Designing a Minibinder for an MmcQ/YjbR Family Protein

The target is an MmcQ/YjbR family DNA-binding protein from a Flavobacteriales bacterium.

Target sequence: MSDCNYKMLSSNEIGNVLYCKEYQEMIIGVGTFILKFKDEQPKIFLKALLGTKDEYDLKKNHLVEKVFLKTPVKNMMLALSWEELNLSIDLLQVAFLNLEVSEILAVKI

Starting binder sequence: SRFRRLRRANPDDPNLQGLLETDAEVRRYYAPPFERVDADYASGRISAEEHARERARLESIVRRWMAHVARRAAR

Computed backbone of the complex, before any changes:
């Protein structure tokens, strides 16, 4: 459980993203939830957030309040406000930028 | 907000990076990666071609961050 050296890739008002290179595992803390992803799952999750945003943009901005997002856990959805959805997208996009930086720096040694 | 004040007081803290709002702030935050890539070239660890490629990747990251900030502000 705690034998990784986690590096924080991203942090904002809704949560943080931690990465363990040894297990290639990304831990995404959003609100009261923690999601642990491996491999391409974090990218799939970001695509789902962006798709949900696009869907709700088409419907209208003055309607309510919670968007519903499926998770990899069956029978579980996240209910996010518009603000929370955008902060989550923010959080992941920054995390992936910083993962790219760490890959650039790791090539030399 | 309190998060923004903490970021202003601690501009290099990676735990507060979600509030980088300007090109100057982003470039200051990413200065160490640029310096490392330049040092690798200067020491011969990477070729001129690799140096140009790595710098271009870092510049792309900065541009994408600034696009991200613009989306946040347009909300």
């Amino acid at each position: 459980m705690s034998d990784c050296n986690y590096k924080m890739l991203s942090s904002n008002e809704i949560g943080n993203v931690l990465y363990c290179k040894e297990y290639q595992e990304m831990i995404i803390g959003v609100g009261t939830f923690i999601l642990k992803f491996k491999d391409e799952q974090p990218k799939i999750f970001l695509k789902a957030l962006l798709g949900t945003k696009d869907e709700y943009d088409l419907k209208k901005n003055h309607l309510v309040e919670k968007v519903f997002l499926k998770t990899p856990v069956k029978n579980m959805m996240l209910a996010l406000s518009w603000e929370e959805l955008n902060l989550s997208i923010d959080l992941l996009q920054v995390a992936f930028l910083n993962l790219e930086v760490s890959e650039i720096l790791a090539v030399k040694i | 907000s309190r998060f923004r004040r903490l970021r202003r007081a601690n501009p290099d803290d990676p735990n507060l990076q979600g509030l980088l709002e300007t090109d100057a702030e982003v470039r200051r935050y990413y200065a160490p990666p640029f310096e490392r890539v330049d040092a690798d070239y200067a020491s011969g660890r990477i070729s001129a071609e690799e140096h140009a490629r790595e710098r271009a990747r870092l510049e792309s990251i900065v541009r994408r961050w600034m696009a991200h900030v613009a989306r946040r502000a347009a909300r």

All structures and binding outcomes here are computed predictions, not laboratory measurements.

1. The first variant carries Glu54→Arg in the binder's third helix, where the glutamate rests against target Ile104 and forms a salt bridge with target Lys108. Against the starting design, the predicted advantage in binding goes to the variant. Arg54 keeps the Ile104 contact, binder Asp40 and Ile46 part from Lys108, and binder Arg75 gains a salt bridge to target Asp90. These mixed effects do not clearly explain the gain. The variant becomes the incumbent, the best design so far and the basis for further changes.

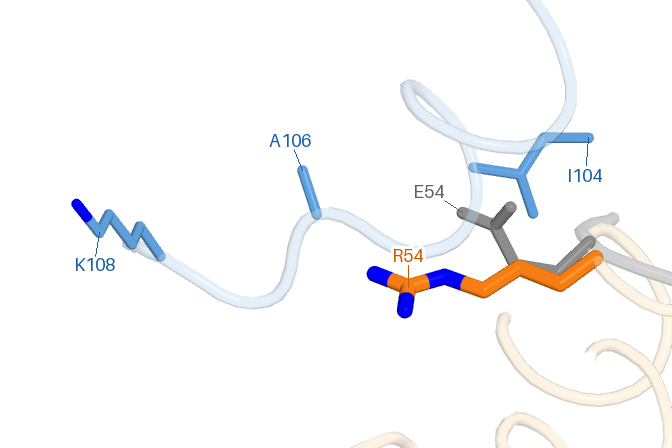
Glu54→Arg, with the old side chain in gray, the new one in orange, and target Ile104, Ala106 and Lys108 in blue. In every panel, a dashed line is a polar contact in that particular model; the discussion ignores those that don't recur across predictions.

2. Phe3→Gln in the first helix comes with Tyr29→Lys in the second. Phe3 lies against target Asn12, and Tyr29 hydrogen-bonds to target Asn98. With both changes on the binder, predicted binding is far down from the incumbent. The variant cannot be placed reliably on the target. Losing two aromatic rings may disturb the interface or the binder's own fold, but the blame cannot be divided.

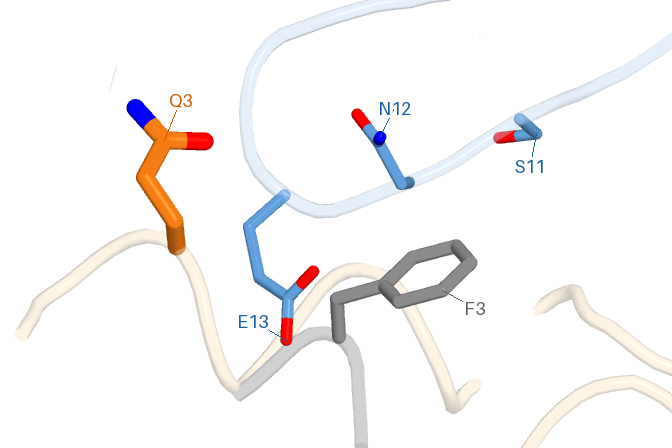
Phe3→Gln near target Ser11, Asn12 and Glu13, with the variant laid onto the earlier design's pose.

3. Gln17→Asn shortens a binder loop residue that only grazes target Met8, Ser10 and Ser11. If it is introduced, the predicted verdict for binding is essentially no change. Asn17 brushes target Leu9, Ser10 and Ser11 just as lightly, so the reach of this amide seems to matter little. The incumbent stays.

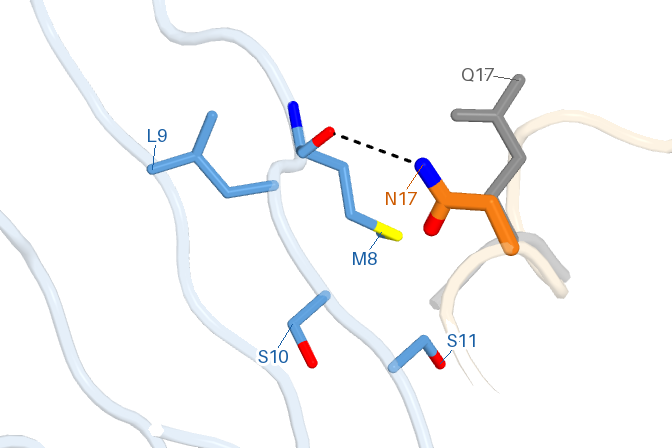
Gln17→Asn beside target Met8, Leu9, Ser10 and Ser11.

4. Arg64→Ile replaces a third-helix residue that lies along target Leu97 and forms a salt bridge with target Glu100. The resulting design is predicted to be a far looser binder than the incumbent. No dependable bound arrangement emerges. Arginine probably does two jobs here, covering the leucine with its carbon chain and meeting the glutamate with its charged tip, and isoleucine could do only the first.

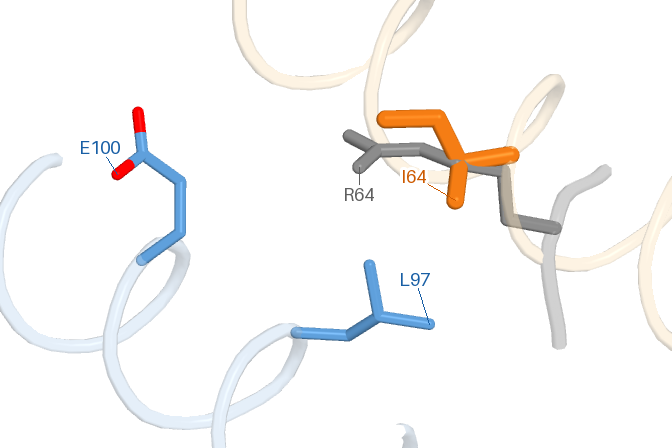
Arg64→Ile with target Leu97 and Glu100.

5. Tyr30→Phe in the second helix is paired with Arg45→Met in a loop. Tyr30 hydrogen-bonds to target Asn98 and leans on target Val101, while Arg45 has no lasting contact. Assessed against the target, the variant shows a loss in predicted affinity. Phe30 keeps Val101 but lacks the hydroxyl for the hydrogen bond, and Met45 skims target Ile109. The binder also shifts, bringing its Arg36 near the likewise positive target Lys108. The lost bond or the repulsion could contribute, though neither change is isolated.

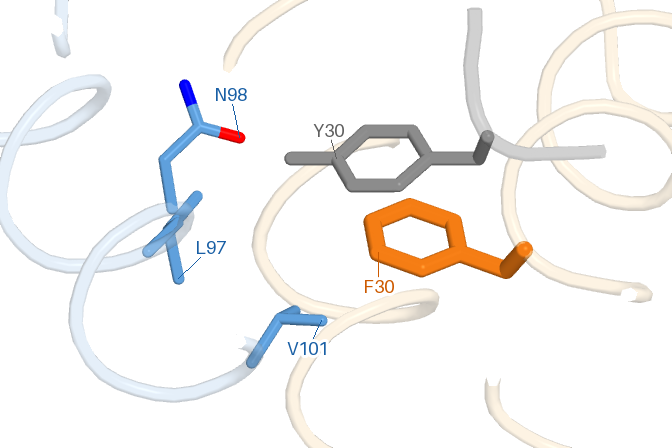
Tyr30→Phe with target Leu97, Asn98 and Val101.

6. Leu19→Pro alters a binder loop residue in faint contact with target Ser11 and Glu13. Between variant and incumbent, the advantage in modelled binding goes to the incumbent. Pro19 still grazes Ser11, but the binder moves, and its Phe3, His68 and Arg75 lose their respective interactions with target Asn12, Gln93 and Asn86. Proline restricts the backbone, so a reshaped loop is a plausible source of these distant effects.

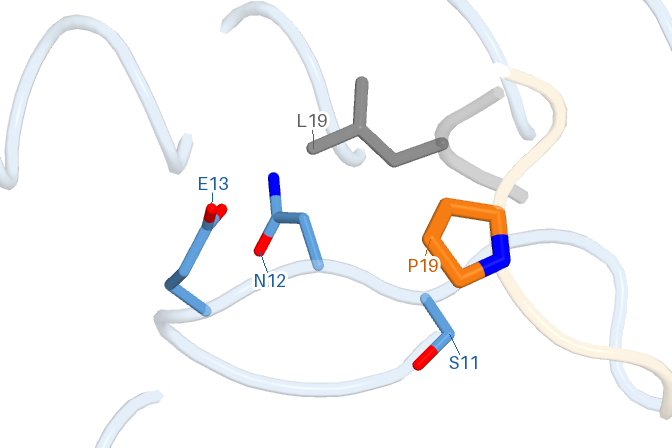
Leu19→Pro near target Ser11, Asn12 and Glu13.

7. His68→Ile falls in the third helix, where the histidine touches target Asp90, Gln93 and Val94 and hydrogen-bonds to Gln93. With isoleucine on the binder, predicted binding is far up from the incumbent. Ile68 sits against Asp90 and Gln93, binder Arg71 takes over the hydrogen bond, and binder Arg54 gains one to the backbone of target Ile104. A compact, branched hydrophobic group appears to fit this helical surface well, with a neighbor meeting the polar need. The change is carried forward.

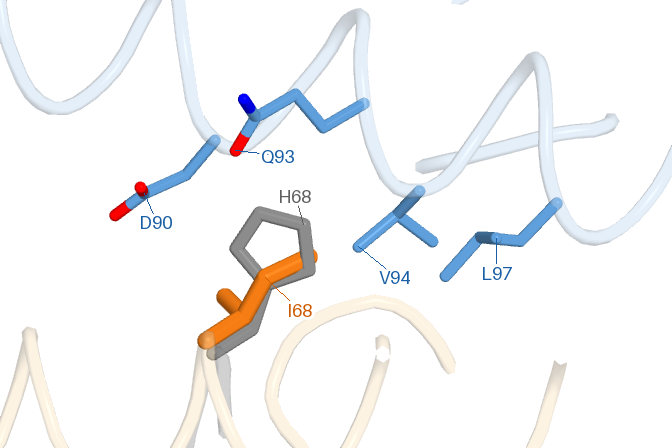
His68→Ile with target Asp90, Gln93, Val94 and Leu97.

8. Arg36→Glu in the second helix accompanies Trp65→His in the third. Arg36 touches target Leu105 and hydrogen-bonds to its backbone, while Trp65 covers target Val94 and Leu97. If both are introduced, the predicted verdict is improved binding. Glu36 stays on Leu105 and forms a salt bridge with target Lys108, and His65 keeps the tryptophan's partners. The hydrogen bond to target Asn98 passes from binder Tyr30 to Tyr29, and binder Ile68 reaches Val94, although binder Arg72 loses its bridge to target Asp90. The new charge pair is an attractive explanation, but neither change can claim the credit alone. Both enter the incumbent.

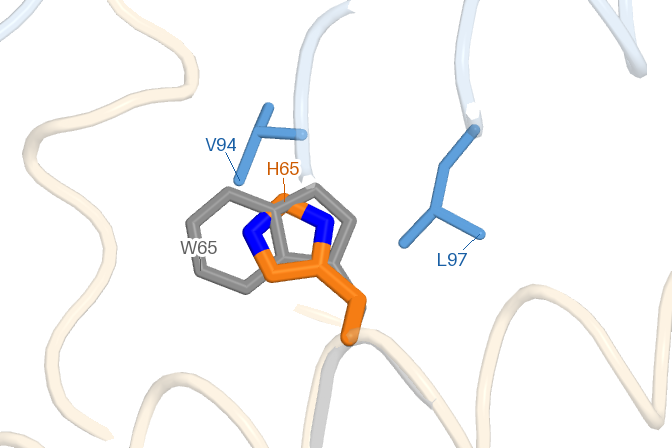
Trp65→His with target Val94 and Leu97.

9. Asn15→Arg lengthens a binder loop residue that rests on target Met8. The result is predicted to be about as tight a binder as the incumbent. Arg15 finds no stable partner, which suggests that the Met8 contact contributes little. Asn15 is retained.

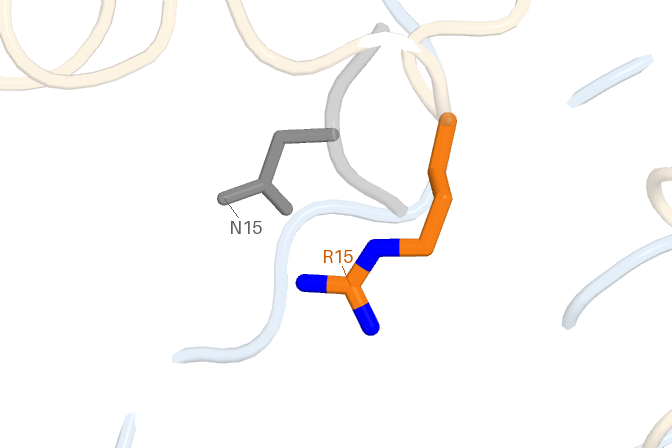
Asn15→Arg, with the old binder laid onto the new pose and no target residue close enough to draw.

10. Leu19→Asn changes a loop position that has no persistent target contact in the incumbent. Assessed against the target, this variant shows no real change in computed affinity. Asn19 also stays clear, while binder Gln17 gains a hydrogen bond to the backbone of target Ser11 and binder Asn15 leaves target Met8. This tolerance suggests that proline's earlier cost comes from its backbone constraint. The incumbent stands.

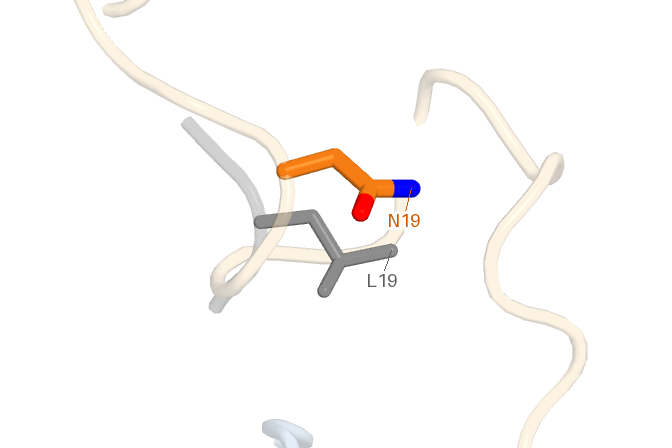
Leu19→Asn, with no target residue near enough to be shown.

11. Arg72→Leu removes a charge late in the third helix, where the arginine now forms a salt bridge with target Glu13. In predicted binding, the incumbent has the advantage over this variant. Leu72 settles against target Asp90, and binder Arg75 gains a hydrogen bond to target Asn86. These apparently do not repay the lost bridge, as a positive side chain should suit two nearby acids better than a hydrocarbon does.

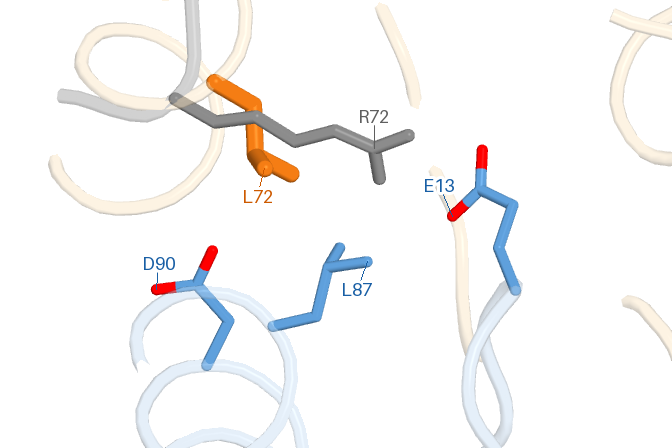
Arg72→Leu with target Glu13, Leu87 and Asp90.

12. Tyr29→Met replaces the second-helix residue that hydrogen-bonds to target Asn98. With methionine on the binder, predicted binding is about flat, and the incumbent is kept. Met29 holds no regular contact, and the binder loop loses its links to target Met8, Leu9 and Ser11. The Asn98 bond thus seems dispensable here, and those loop contacts can also lapse without evident cost.

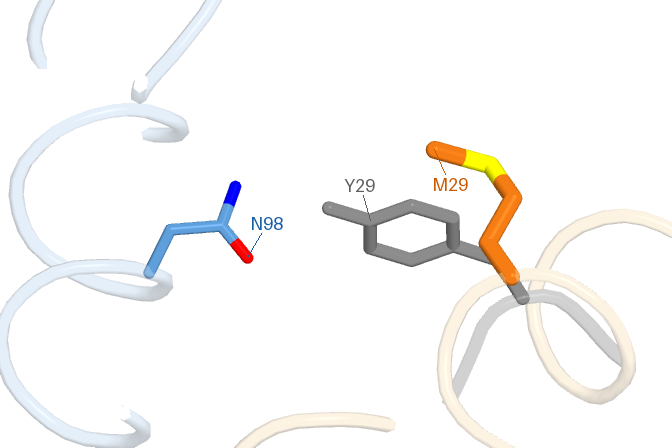
Tyr29→Met with target Asn98.

13. Phe3→Ile exchanges a first-helix ring that now only brushes target Asn12. If it is introduced, the expected verdict for binding is little or no change, so Phe3 stays. Ile3 makes similarly slight contact with target Glu13. Binder positions 3 and 29 each accept a nonaromatic hydrophobic residue, so the trouble in variant 2 may lie in the polar replacements or in their combination.

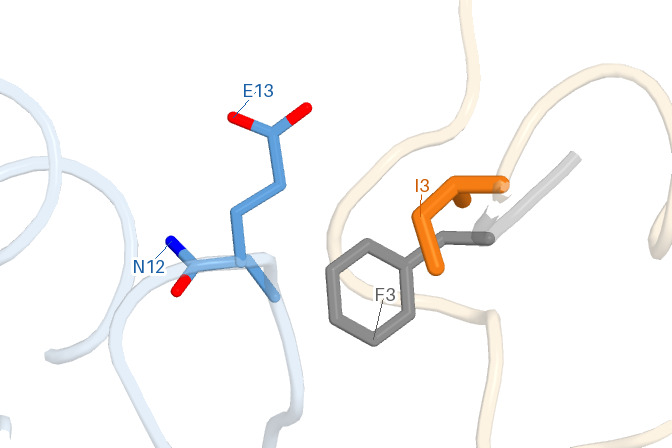
Phe3→Ile near target Asn12 and Glu13.

14. Ile61→Val trims a third-helix residue seated among target Leu97, Glu100 and Val101. The resulting design is modelled as roughly as tight a binder as the incumbent. Val61 reaches the same partners, so a slightly smaller branched side chain appears sufficient. The incumbent keeps Ile61.

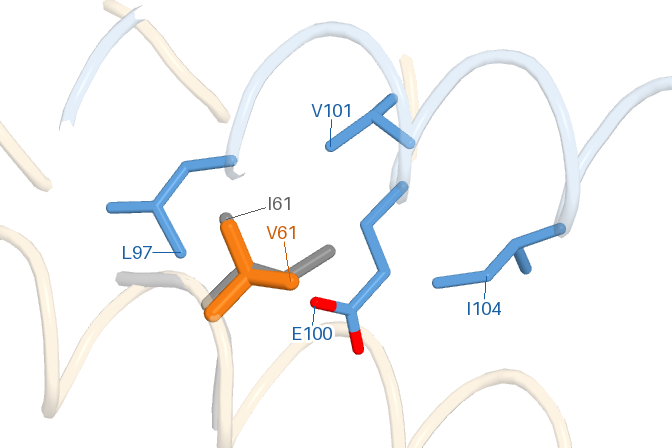
Ile61→Val with target Leu97, Glu100, Val101 and Ile104.

15. Tyr30→Val changes the second-helix residue whose ring lies on target Val101. Assessed against the target, the variant shows a large loss in predicted affinity. Val30 has no lasting contact, binder Tyr29 loses its bond to target Asn98, and the binder loop loses its bonds to the backbone of target Leu9 and Ser11. Binder Glu21 also approaches the like-charged target Glu13. Since Tyr30 makes no hydrogen bond to the target in the incumbent, the likely problem is that valine lacks the ring's reach and bulk.

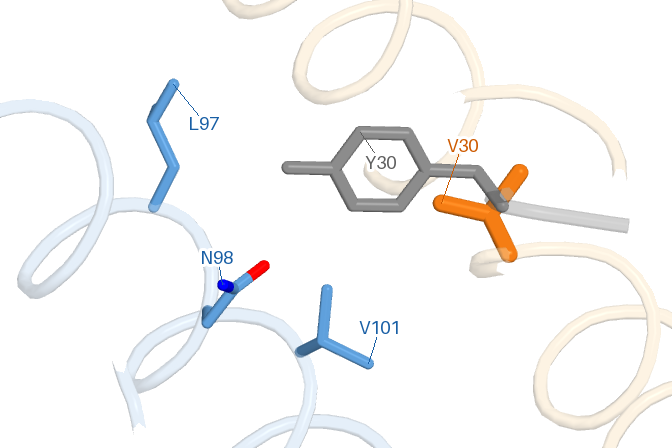
Tyr30→Val with target Leu97, Asn98 and Val101.

16. Leu58→His and Ile61→Val are combined in the third helix. Leu58 presses on target Val101 and Ile104, and Ile61 on target Leu97, Glu100 and Val101. Against this pair, the incumbent holds a large advantage in predicted binding. The binder shifts, His58 makes no sustained contact, Val61 only skims the surface, and the loop's bonds to target Leu9 and Ser11 vanish. Because Ile61→Val alone is neutral, suspicion falls on the polar histidine facing a hydrophobic patch.

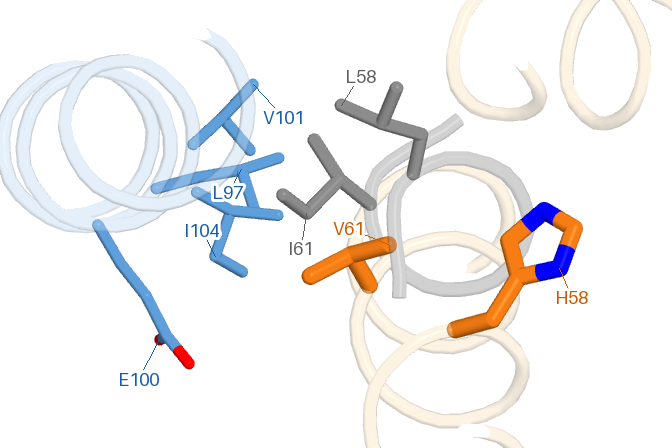
Leu58→His and Ile61→Val with target Leu97, Glu100, Val101 and Ile104.

17. Ile68→Met puts an unbranched chain where the third-helix isoleucine meets target Asp90, Gln93 and Val94. With this change on the binder, computed binding is down from the incumbent. Met68 retains only Gln93, and binder Arg72 switches its salt bridge from target Glu13 to Asp90. Taken with the histidine result, this suggests that shape matters here as well as hydrophobicity.

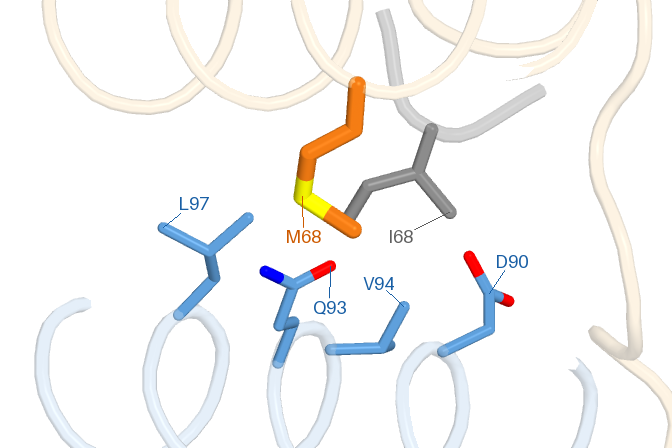
Ile68→Met with target Asp90, Gln93, Val94 and Leu97.

18. Leu58→Lys places a charge where the third-helix leucine contacts target Val101 and Ile104. If it is introduced, the predicted verdict for binding is severe impairment. Lys58 does not engage the target, and the binder repositions so that its Pro33 and Phe34 meet Ile104, while its loop loses links to target Met8, Leu9 and Ser11. As with histidine, the likely cause is the cost of burying a polar group against nonpolar side chains.

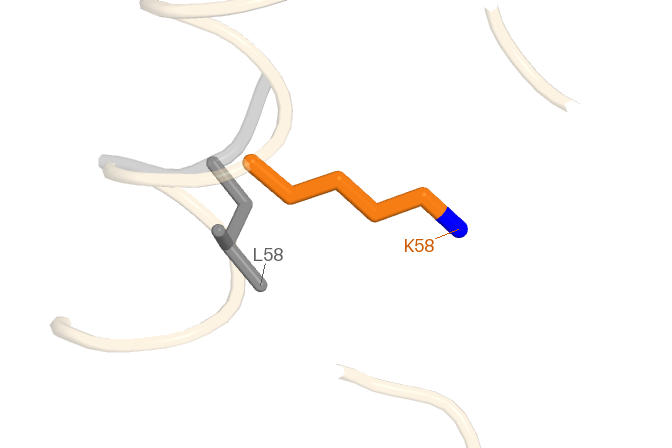
Leu58→Lys, with the old binder laid onto the new pose and no target residue within drawing distance.

19. Asn15→Asp gives a negative charge to the loop residue lying against target Met8. The resulting binder is predicted to hold the target about as tightly as the incumbent, which stays. Asp15 lightly touches target Met8 and Ser11. Neutral, positive and negative side chains fare alike here, as one would expect at the edge of an interface.

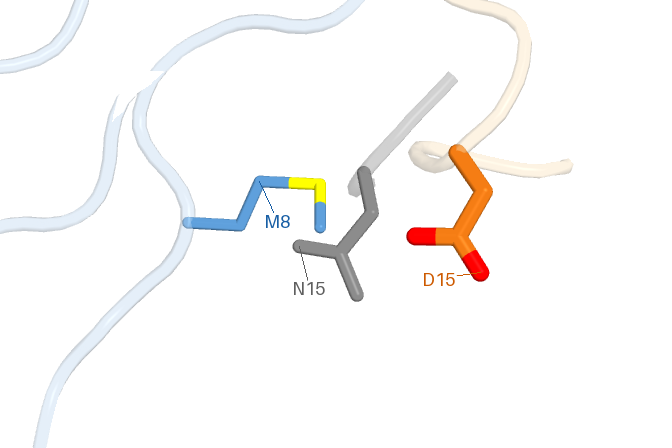
Asn15→Asp with target Met8.

The best design overall is variant 8, which carries Arg36→Glu, Glu54→Arg, Trp65→His and His68→Ile. It is predicted to bind far better than the starting design, and its interface is modelled with confidence.

Final binder sequence: SRFRRLRRANPDDPNLQGLLETDAEVRRYYAPPFEEVDADYASGRISAEEHARRRARLESIVRRHMAIVARRAAR

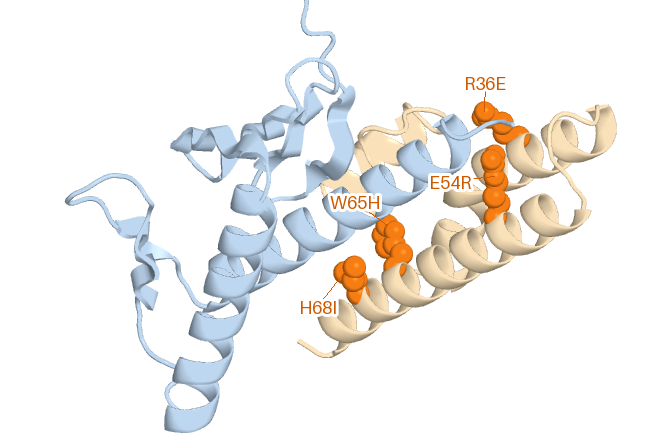
The whole final complex, with the target in pale blue, the binder in pale orange, and side chains that differ from the start as orange spheres.

The predictions favor a binder that covers the target's hydrophobic helical face, formed by Val94, Leu97, Val101, Ile104 and Leu105. On the binder, this means a large ring at position 30, with tyrosine the best tried, and a nonpolar leucine at 58. Position 61 takes isoleucine or valine, and position 68 prefers branched isoleucine to histidine or methionine.

Around this core, the predictions favor complementary charges: binder Arg64 for target Glu100, and binder Arg72 near target Glu13 and Asp90. They also favor binder Glu36, facing target Lys108, together with binder His65, although these are tested only as a pair. Arginine outperforms glutamate at binder position 54 for less obvious reasons.

Binder positions 3, 15, 17, 19 and 29 each tolerate some substitution without predicted gain. What the predictions disfavor is a polar or charged residue at 58, a small one at 30, a hydrocarbon in place of arginine at 64 or 72, proline at 19, and polar replacements at 3 and 29 together.